Substitutions in a helical minibinder against an AhpD family alkylhydroperoxidase

We start with a minibinder of 63 residues, folded into two helices and modelled against an AhpD family alkylhydroperoxidase from Chitinophaga. Its first helix lies along the target and makes most of the contacts, while the second touches at a few points. All the structures and binding effects we discuss come from calculation, not from experiment.

The target sequence: MHTFCIPTKEDVSPLNKKYFDYFNDKLGIMPNLYAMLALSDTALDTYVRLQSRKQLLTIEEKEVISLVVGAFNESAYCLQSHAMIASLNGFSEQQIGQIKAGTAAFDLKYDTLARLTHSMMLNRCKPEESTLDQFFAMGYTNAHLVDVVLCIGANMISNMLTRTMNVPLDNPPEISI

The starting design: MLSKKEKRAEYLLSRAFSYRLMGRAAEILASNGGDAEKAEKDYQKAFKEYKKEYLELLKEIRK

In silico complex, binder last:
Amino acid sequence: MHTFCIPTKEDVSPLNKKYFDYFNDKLGIMPNLYAMLALSDTALDTYVRLQSRKQLLTIEEKEVISLVVGAFNESAYCLQSHAMIASLNGFSEQQIGQIKAGTAAFDLKYDTLARLTHSMMLNRCKPEESTLDQFFAMGYTNAHLVDVVLCIGANMISNMLTRTMNVPLDNPPEISI
Amino acid sequence: MLSKKEKRAEYLLSRAFSYRLMGRAAEILASNGGDAEKAEKDYQKAFKEYKKEYLELLKEIRK
Repeated sequence: MHTFCIPTKEDVSPLNKKYFDYFNDKLGIMPNLYAMLALSDTALDTYVRLQSRKQLLTIEEKEVISLVVGAFNESAYCLQSHAMIASLNGFSEQQIGQIKAGTAAFDLKYDTLARLTHSMMLNRCKPEESTLDQFFAMGYTNAHLVDVVLCIGANMISNMLTRTMNVPLDNPPEISI
Repeated sequence: MLSKKEKRAEYLLSRAFSYRLMGRAAEILASNGGDAEKAEKDYQKAFKEYKKEYLELLKEIRK
């Protein structure tokens, strides 16, 4: 059985040291996912840029996708953060539960995204044609589909890393006001 | 005096804003080439915006 140690600032590249210093200065904590990505000289910066790129999906749409993927892959780490962010962005506990199960019957647009995402996960990337038909019928474009795929991909990265390396949950300090 | 329910709601709100701030802070640093000094202005703007929202939601919890 492999045991994975969370790296410290002393163990990482100069670029990763900047991320450690920044998060410790601004938040009092280096998130464990980010620390594990910092085992690679370039992975953390690349991951952050992937997540922060200009794209067509709203925060709410991205959280729908992230909750479906995280629940499907059973990543406790990723589900904790995405459930908190989704709650902040107006989703109720009951709605989050639906989304985790691959649907969002309370809102046709979120339901379309949840079903498409879940179908891609279930069918090893090739969704049921009906979920794609509904996605385009909602007015989404091919560019939106690419952004959905990248969102799923980013969640696969974090889900796989956190589950494979047993990344512990974070315990961030309370925001000081 | 805060009730047990109110203390839990405040805890969850604080955690949610911490997660949101972590993500945004990462974006800002990356957008500035990993240069924390260049990132400072953008970070402080984002922090002020998030703090304002956090305080408004906290008021609603406390009624």

On the first helix, binder residues 14 to 20 meet the target helix bearing M84 and L88, along with the target loop around P172. Further on, binder residues 21 to 30 lie against the target's Y22, F23, L27, V48 and their neighbours. The second helix reaches the target's K26 and I177. Each trial alters the best design so far, which we call the parent sequence.

Trial 1 is R20P, at a first-helix arginine that rests against the target's L88. As a result of R20P, a great deal of predicted affinity is lost. The model cannot place the variant with confidence. Proline lacks the amide hydrogen a helix needs, so it probably distorts the main binding helix.

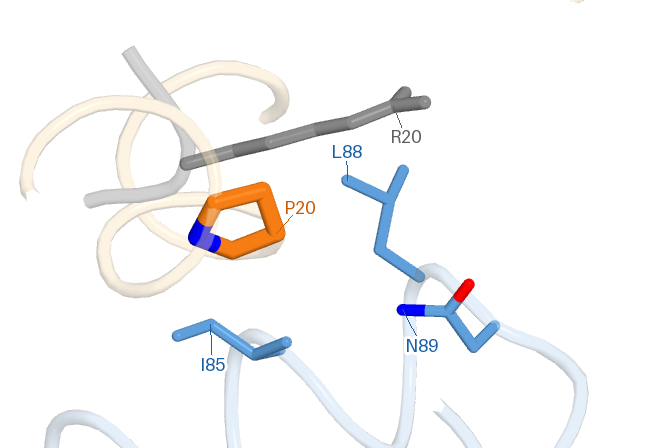
R20P, laid onto the parent's pose near the target's I85, L88 and N89, with the old side chain gray, the new one orange and target residues blue. Dashes in these pictures mark polar contacts in a single prediction; the text goes by what most predictions agree on, which may be fewer bonds.

Trial 2 is S14P+A26G+L29F. Binder S14 touches the target's E174 and hydrogen-bonds to its I175 backbone, binder A26 nestles against the target's F23, Y34 and V48, and binder L29 lies on the target's Y19 and Y22. Per the model, the combination probably leaves recognition intact. The proline loses the hydrogen bond and the glycine only grazes the target, while the phenylalanine adds the target's K18. Gains and losses may cancel.

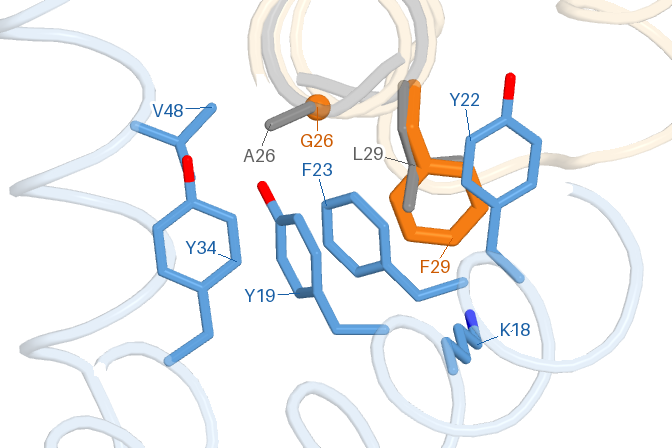
L29F and A26G, with the target's K18, Y19, Y22, F23, Y34 and V48.

Trial 3 is E27W, at a glutamate touching the target's S52. The computed effect on binding is strongly negative, and no reliable pose emerges. A bulky indole may simply not fit beside this part of the target.

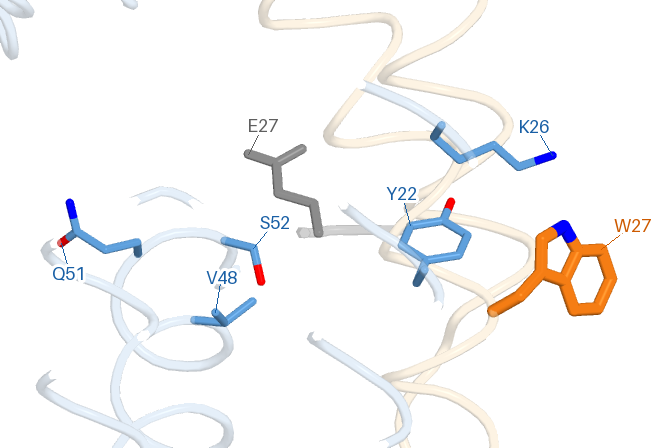
E27W, laid onto the parent's pose near the target's Y22, K26, V48 and S52.

Trial 4 is S14Q, at the serine that bonds to the target's I175 backbone. Our calculations indicate that it is neutral toward complex formation. Glutamine still touches the target's E174 but gives up the hydrogen bond, which therefore seems dispensable.

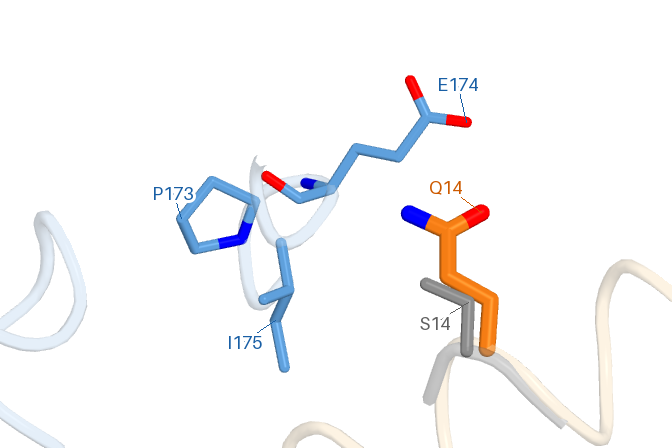
S14Q, with the target's P173, E174 and I175.

Trial 5 is A16N+Y43F. Binder A16 sits against the target's M84 and L88, while Y43, on the binder's second helix, lies along the target's K26 and bonds to its backbone. Binding-wise, the variant is predicted to be impaired, and its placement is uncertain. A polar amide may suit that greasy patch poorly, or the missing hydroxyl may matter; this trial cannot separate them.

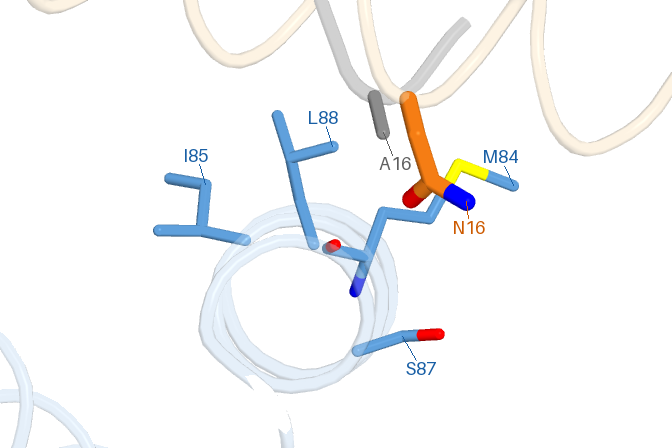
A16N, with the target's M84, I85, S87 and L88.

Trial 6 is R15E. This arginine touches the target's M84 and P172 and hydrogen-bonds to its N171. Against the target, the modelled variant performs on par with the parent sequence. Glutamate keeps the packing and loses the bond, suggesting that neither that bond nor a positive charge is essential.

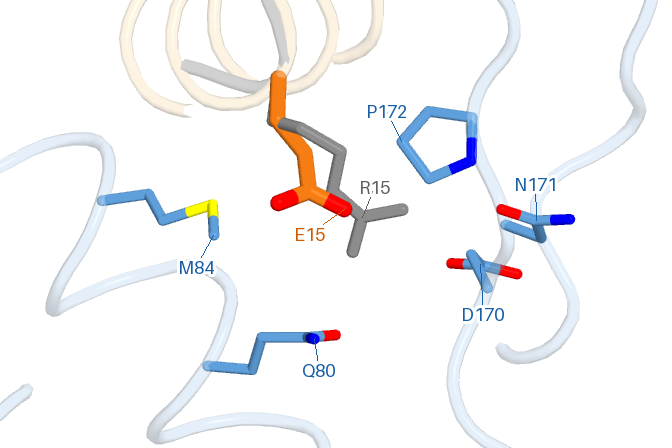
R15E, with the target's Q80, M84, N171 and P172.

Trial 7 is Y19F+M22I. Binder Y19 lies among the target's Q80, S81, M84 and I85, with a hydrogen bond to that glutamine, and binder M22 touches the target's L27 and P31. As a result of the pair, predicted affinity is gained by a wide margin, and this becomes the parent sequence. The phenylalanine gives up the bond and now reaches the target's P172, while the isoleucine keeps methionine's partners. Burying a ring without its hydroxyl may cost less, and the less flexible isoleucine may fit more snugly, but we cannot divide the credit.

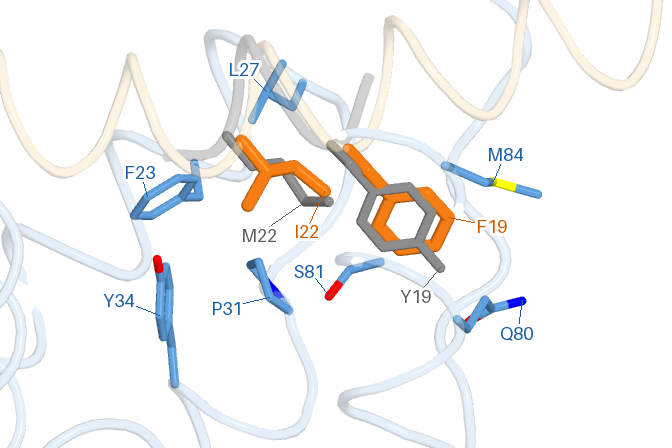
Y19F and M22I, with the target's F23, L27, P31, Q80, S81 and M84.

Trial 8 is R15K+F19R+L29F. Binder R15 bonds to the target's N171, binder F19 occupies the site by the target's M84, and binder L29 rests on the target's Y19 and Y22. Per the model, recognition is probably about the same. The lysine keeps its bond and adds one to the target's P172 backbone, and the new phenylalanine again reaches the target's K18. The arginine bonds to the target's S81 and forms a salt bridge with its D170. These polar partners may offset the cost of burying a charge, though the companion substitutions could be masking a loss.

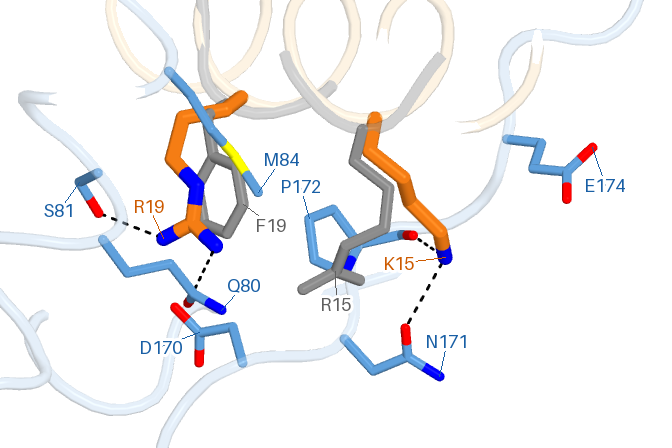
F19R and R15K, with the target's S81, M84, D170, N171 and P172.

Trial 9 is Y43H+Y54P, at second-helix tyrosines that touch the target's K26 and I177, respectively. The predicted effect on binding is severely negative, with no trustworthy pose. Proline probably disrupts the second helix, although the smaller, more polar histidine may contribute.

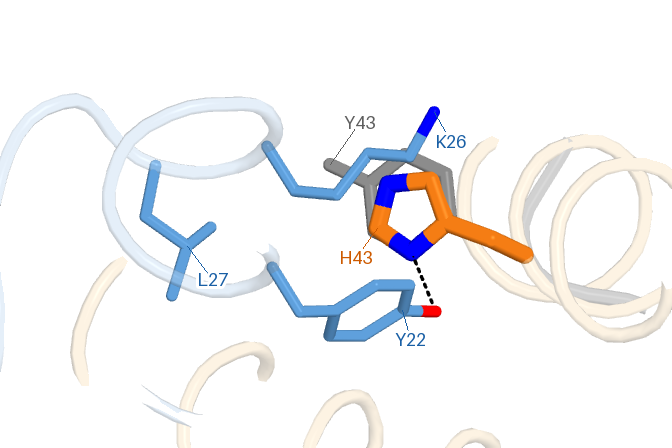
Y43H, with the target's Y22, K26 and L27.

Trial 10 is S14N+I28L+L57I. Binder S14 bonds to the target's I175 backbone, whereas binder I28 and L57 only brush the target's Y22 and L88, respectively. Our calculations indicate no real shift in complex formation. Asparagine preserves the bond, and the other two stay peripheral, as we might expect of conservative swaps at an interface's edge.

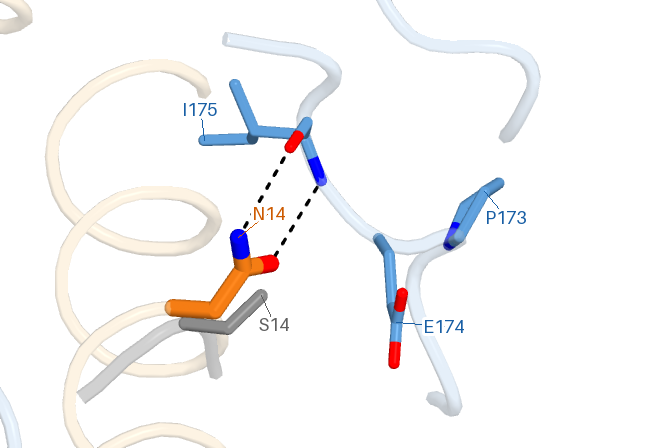
S14N, with the target's P173, E174 and I175.

Trial 11 is R15H+I22L. Binder R15 touches the target's M84 and bonds to its N171, and binder I22 meets the target's L27 and P31. Binding-wise, the variant is predicted to be badly impaired. Histidine bonds to the target's P172 backbone instead, leucine adds the target's F23, and binder A16 and F17 both lose the target's L88. The helix may have shifted. Since position 15 has tolerated other residues, the shape at 22 is a suspect, but neither substitution is tested alone.

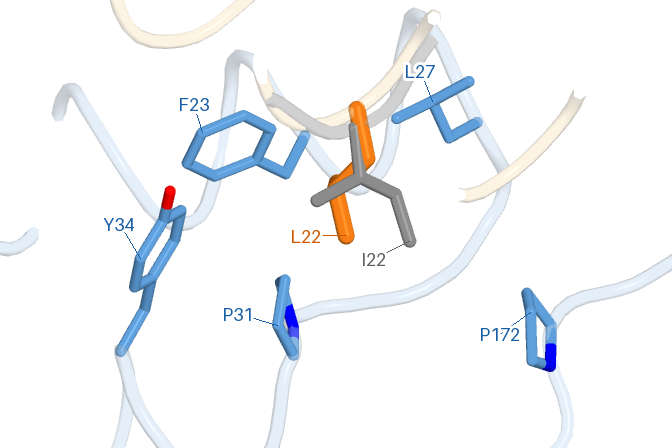
I22L, with the target's F23, L27, P31, Y34 and P172.

Trial 12 is L29F alone, at the leucine lying on the target's Y19 and Y22. Against the target, the variant is predicted to perform better than the parent sequence, and it takes over that role. The ring keeps both tyrosines and extends to the target's K18, so broader aromatic packing is the likely reason. In trials 2 and 8, accompanying substitutions may have hidden this benefit.

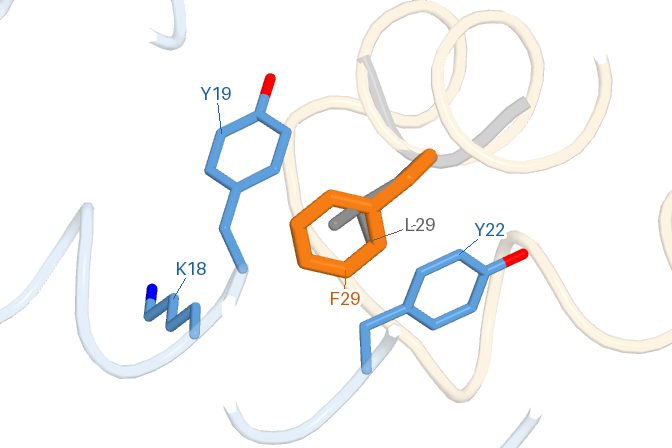
L29F, with the target's K18, Y19 and Y22.

Trial 13 is A26W+L55N. Binder A26 faces the target's F23, Y34 and V48, and binder L55 touches the target's I177. As a result of the pair, predicted affinity falls steeply, and the model settles on no convincing arrangement. Tryptophan probably overfills a space suited to alanine, though asparagine, a poor helix former, may share the blame.

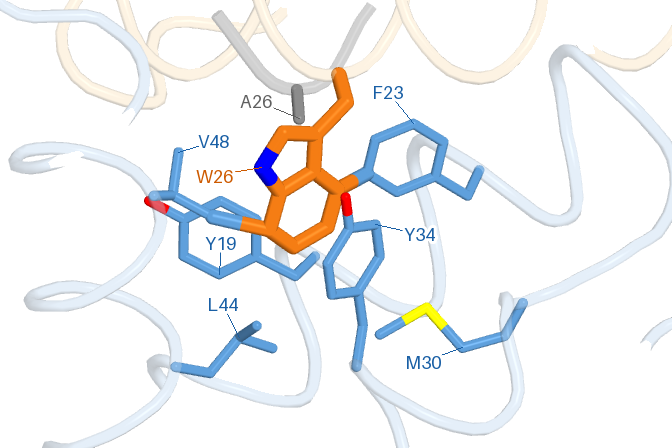
A26W, with the target's Y19, F23, Y34, L44 and V48.

Trial 14 is F17S+S18W+F19S. Binder F17 covers the target's L88 and I175, binder S18 touches the target's P172 and bonds to its P173 backbone, and binder F19 fills the site by the target's M84. Per the model, the combination probably impairs recognition. Serine 17 scarcely reaches the target, and serine 19 retains only the target's I85. Tryptophan loses the bond but picks up the target's L27 and I29, apparently too little to replace two aromatic rings.

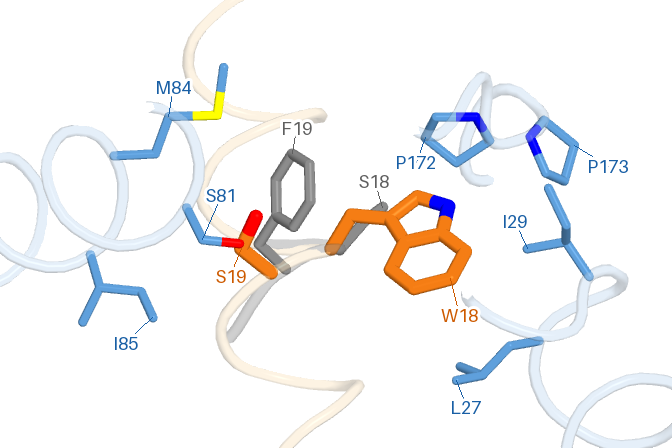
S18W and F19S, with the target's L27, I29, M84, I85, P172 and P173.

Trial 15 is Y43F alone, at the tyrosine that lies along the target's K26 and bonds to its backbone. The computed effect on binding is neutral. The bond goes, but the ring stays on that lysine and also touches the target's L27. The hydroxyl thus looks optional, which points to A16N as the likelier cause of the loss in trial 5.

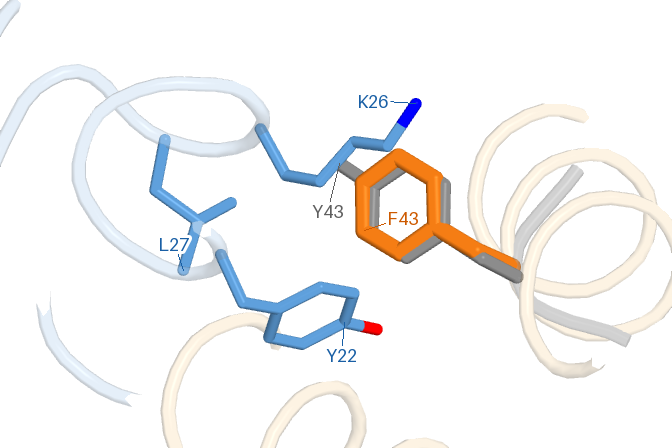
Y43F, with the target's Y22, K26 and L27.

Trial 16 is K4P+A30V+L55K. Binder K4 has no lasting contact with the target, binder A30 touches the target's R49 and bonds to it through the backbone, and binder L55 meets the target's I177. Our calculations indicate that the combination favors complex formation, making it the new parent sequence. Valine loses the bond but packs against both V48 and R49 of the target, while binder A26 lets go of that V48. The lysine still touches the target's I177, and the proline stays clear, near the start of the helix, where proline is more easily accommodated. Fuller packing at position 30 is a plausible explanation, but it is not isolated.

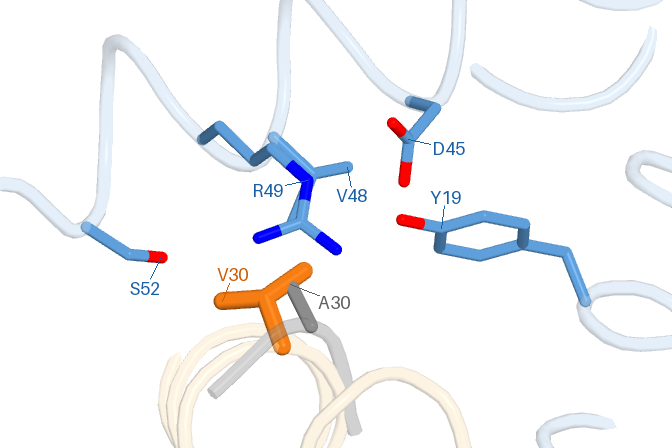
A30V, with the target's D45, V48, R49 and S52.

Trial 17 tries Y43F in this new parent, where the tyrosine again bonds to the target's K26 backbone. Binding-wise, the variant is predicted to be unchanged. As before, the ring lies on the target's K26 and L27, and that packing seems sufficient. The parent keeps its tyrosine.

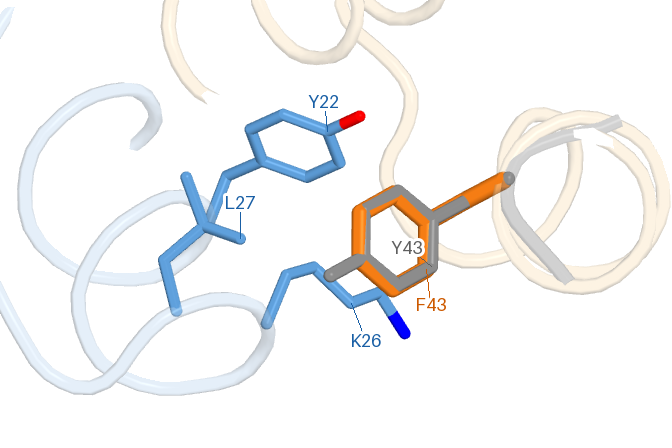
Y43F, with the target's Y22, K26 and L27.

The best design overall is therefore the one from trial 16, carrying K4P+Y19F+M22I+L29F+A30V+L55K. It is predicted to bind far better than the starting design, and its interface is modelled with confidence.

The final sequence: MLSPKEKRAEYLLSRAFSFRLIGRAAEIFVSNGGDAEKAEKDYQKAFKEYKKEYKELLKEIRK

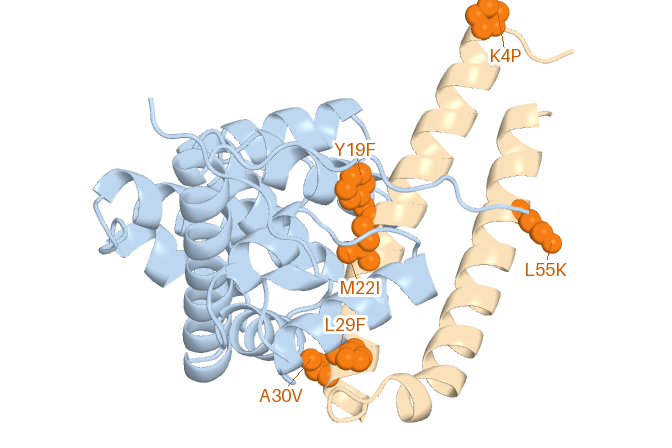
The whole final complex, with the target pale blue, the binder pale orange and the side chains that differ from the start as orange spheres.

So what does this target want? The predictions favor an unbroken first helix with well-fitted nonpolar side chains. They favor phenylalanine at binder position 19, by the target's M84 and P172, together with isoleucine at 22, by the target's L27 and P31. Phenylalanine at 29, over the target's K18, Y19 and Y22, is the one gain traced to a single substitution. Valine at 30, against the target's V48 and R49, belongs to a favored combination. Binder positions 16 and 26 appear to need small residues, and the rings at 17 and 43 seem worth keeping, as does the second helix's contact with the target's I177.

The hydrogen bonds from binder positions 14, 15 and 43 appear to matter less than packing. The predictions argue against proline within the body of either helix where it meets the target, as at 20 and probably 54, and against tryptophan at 27 and probably 26. With less certainty, because the substitutions came in groups, they also disfavor asparagine at 16, histidine at 15 paired with leucine at 22, and trimming the rings at 17 and 19 to serine.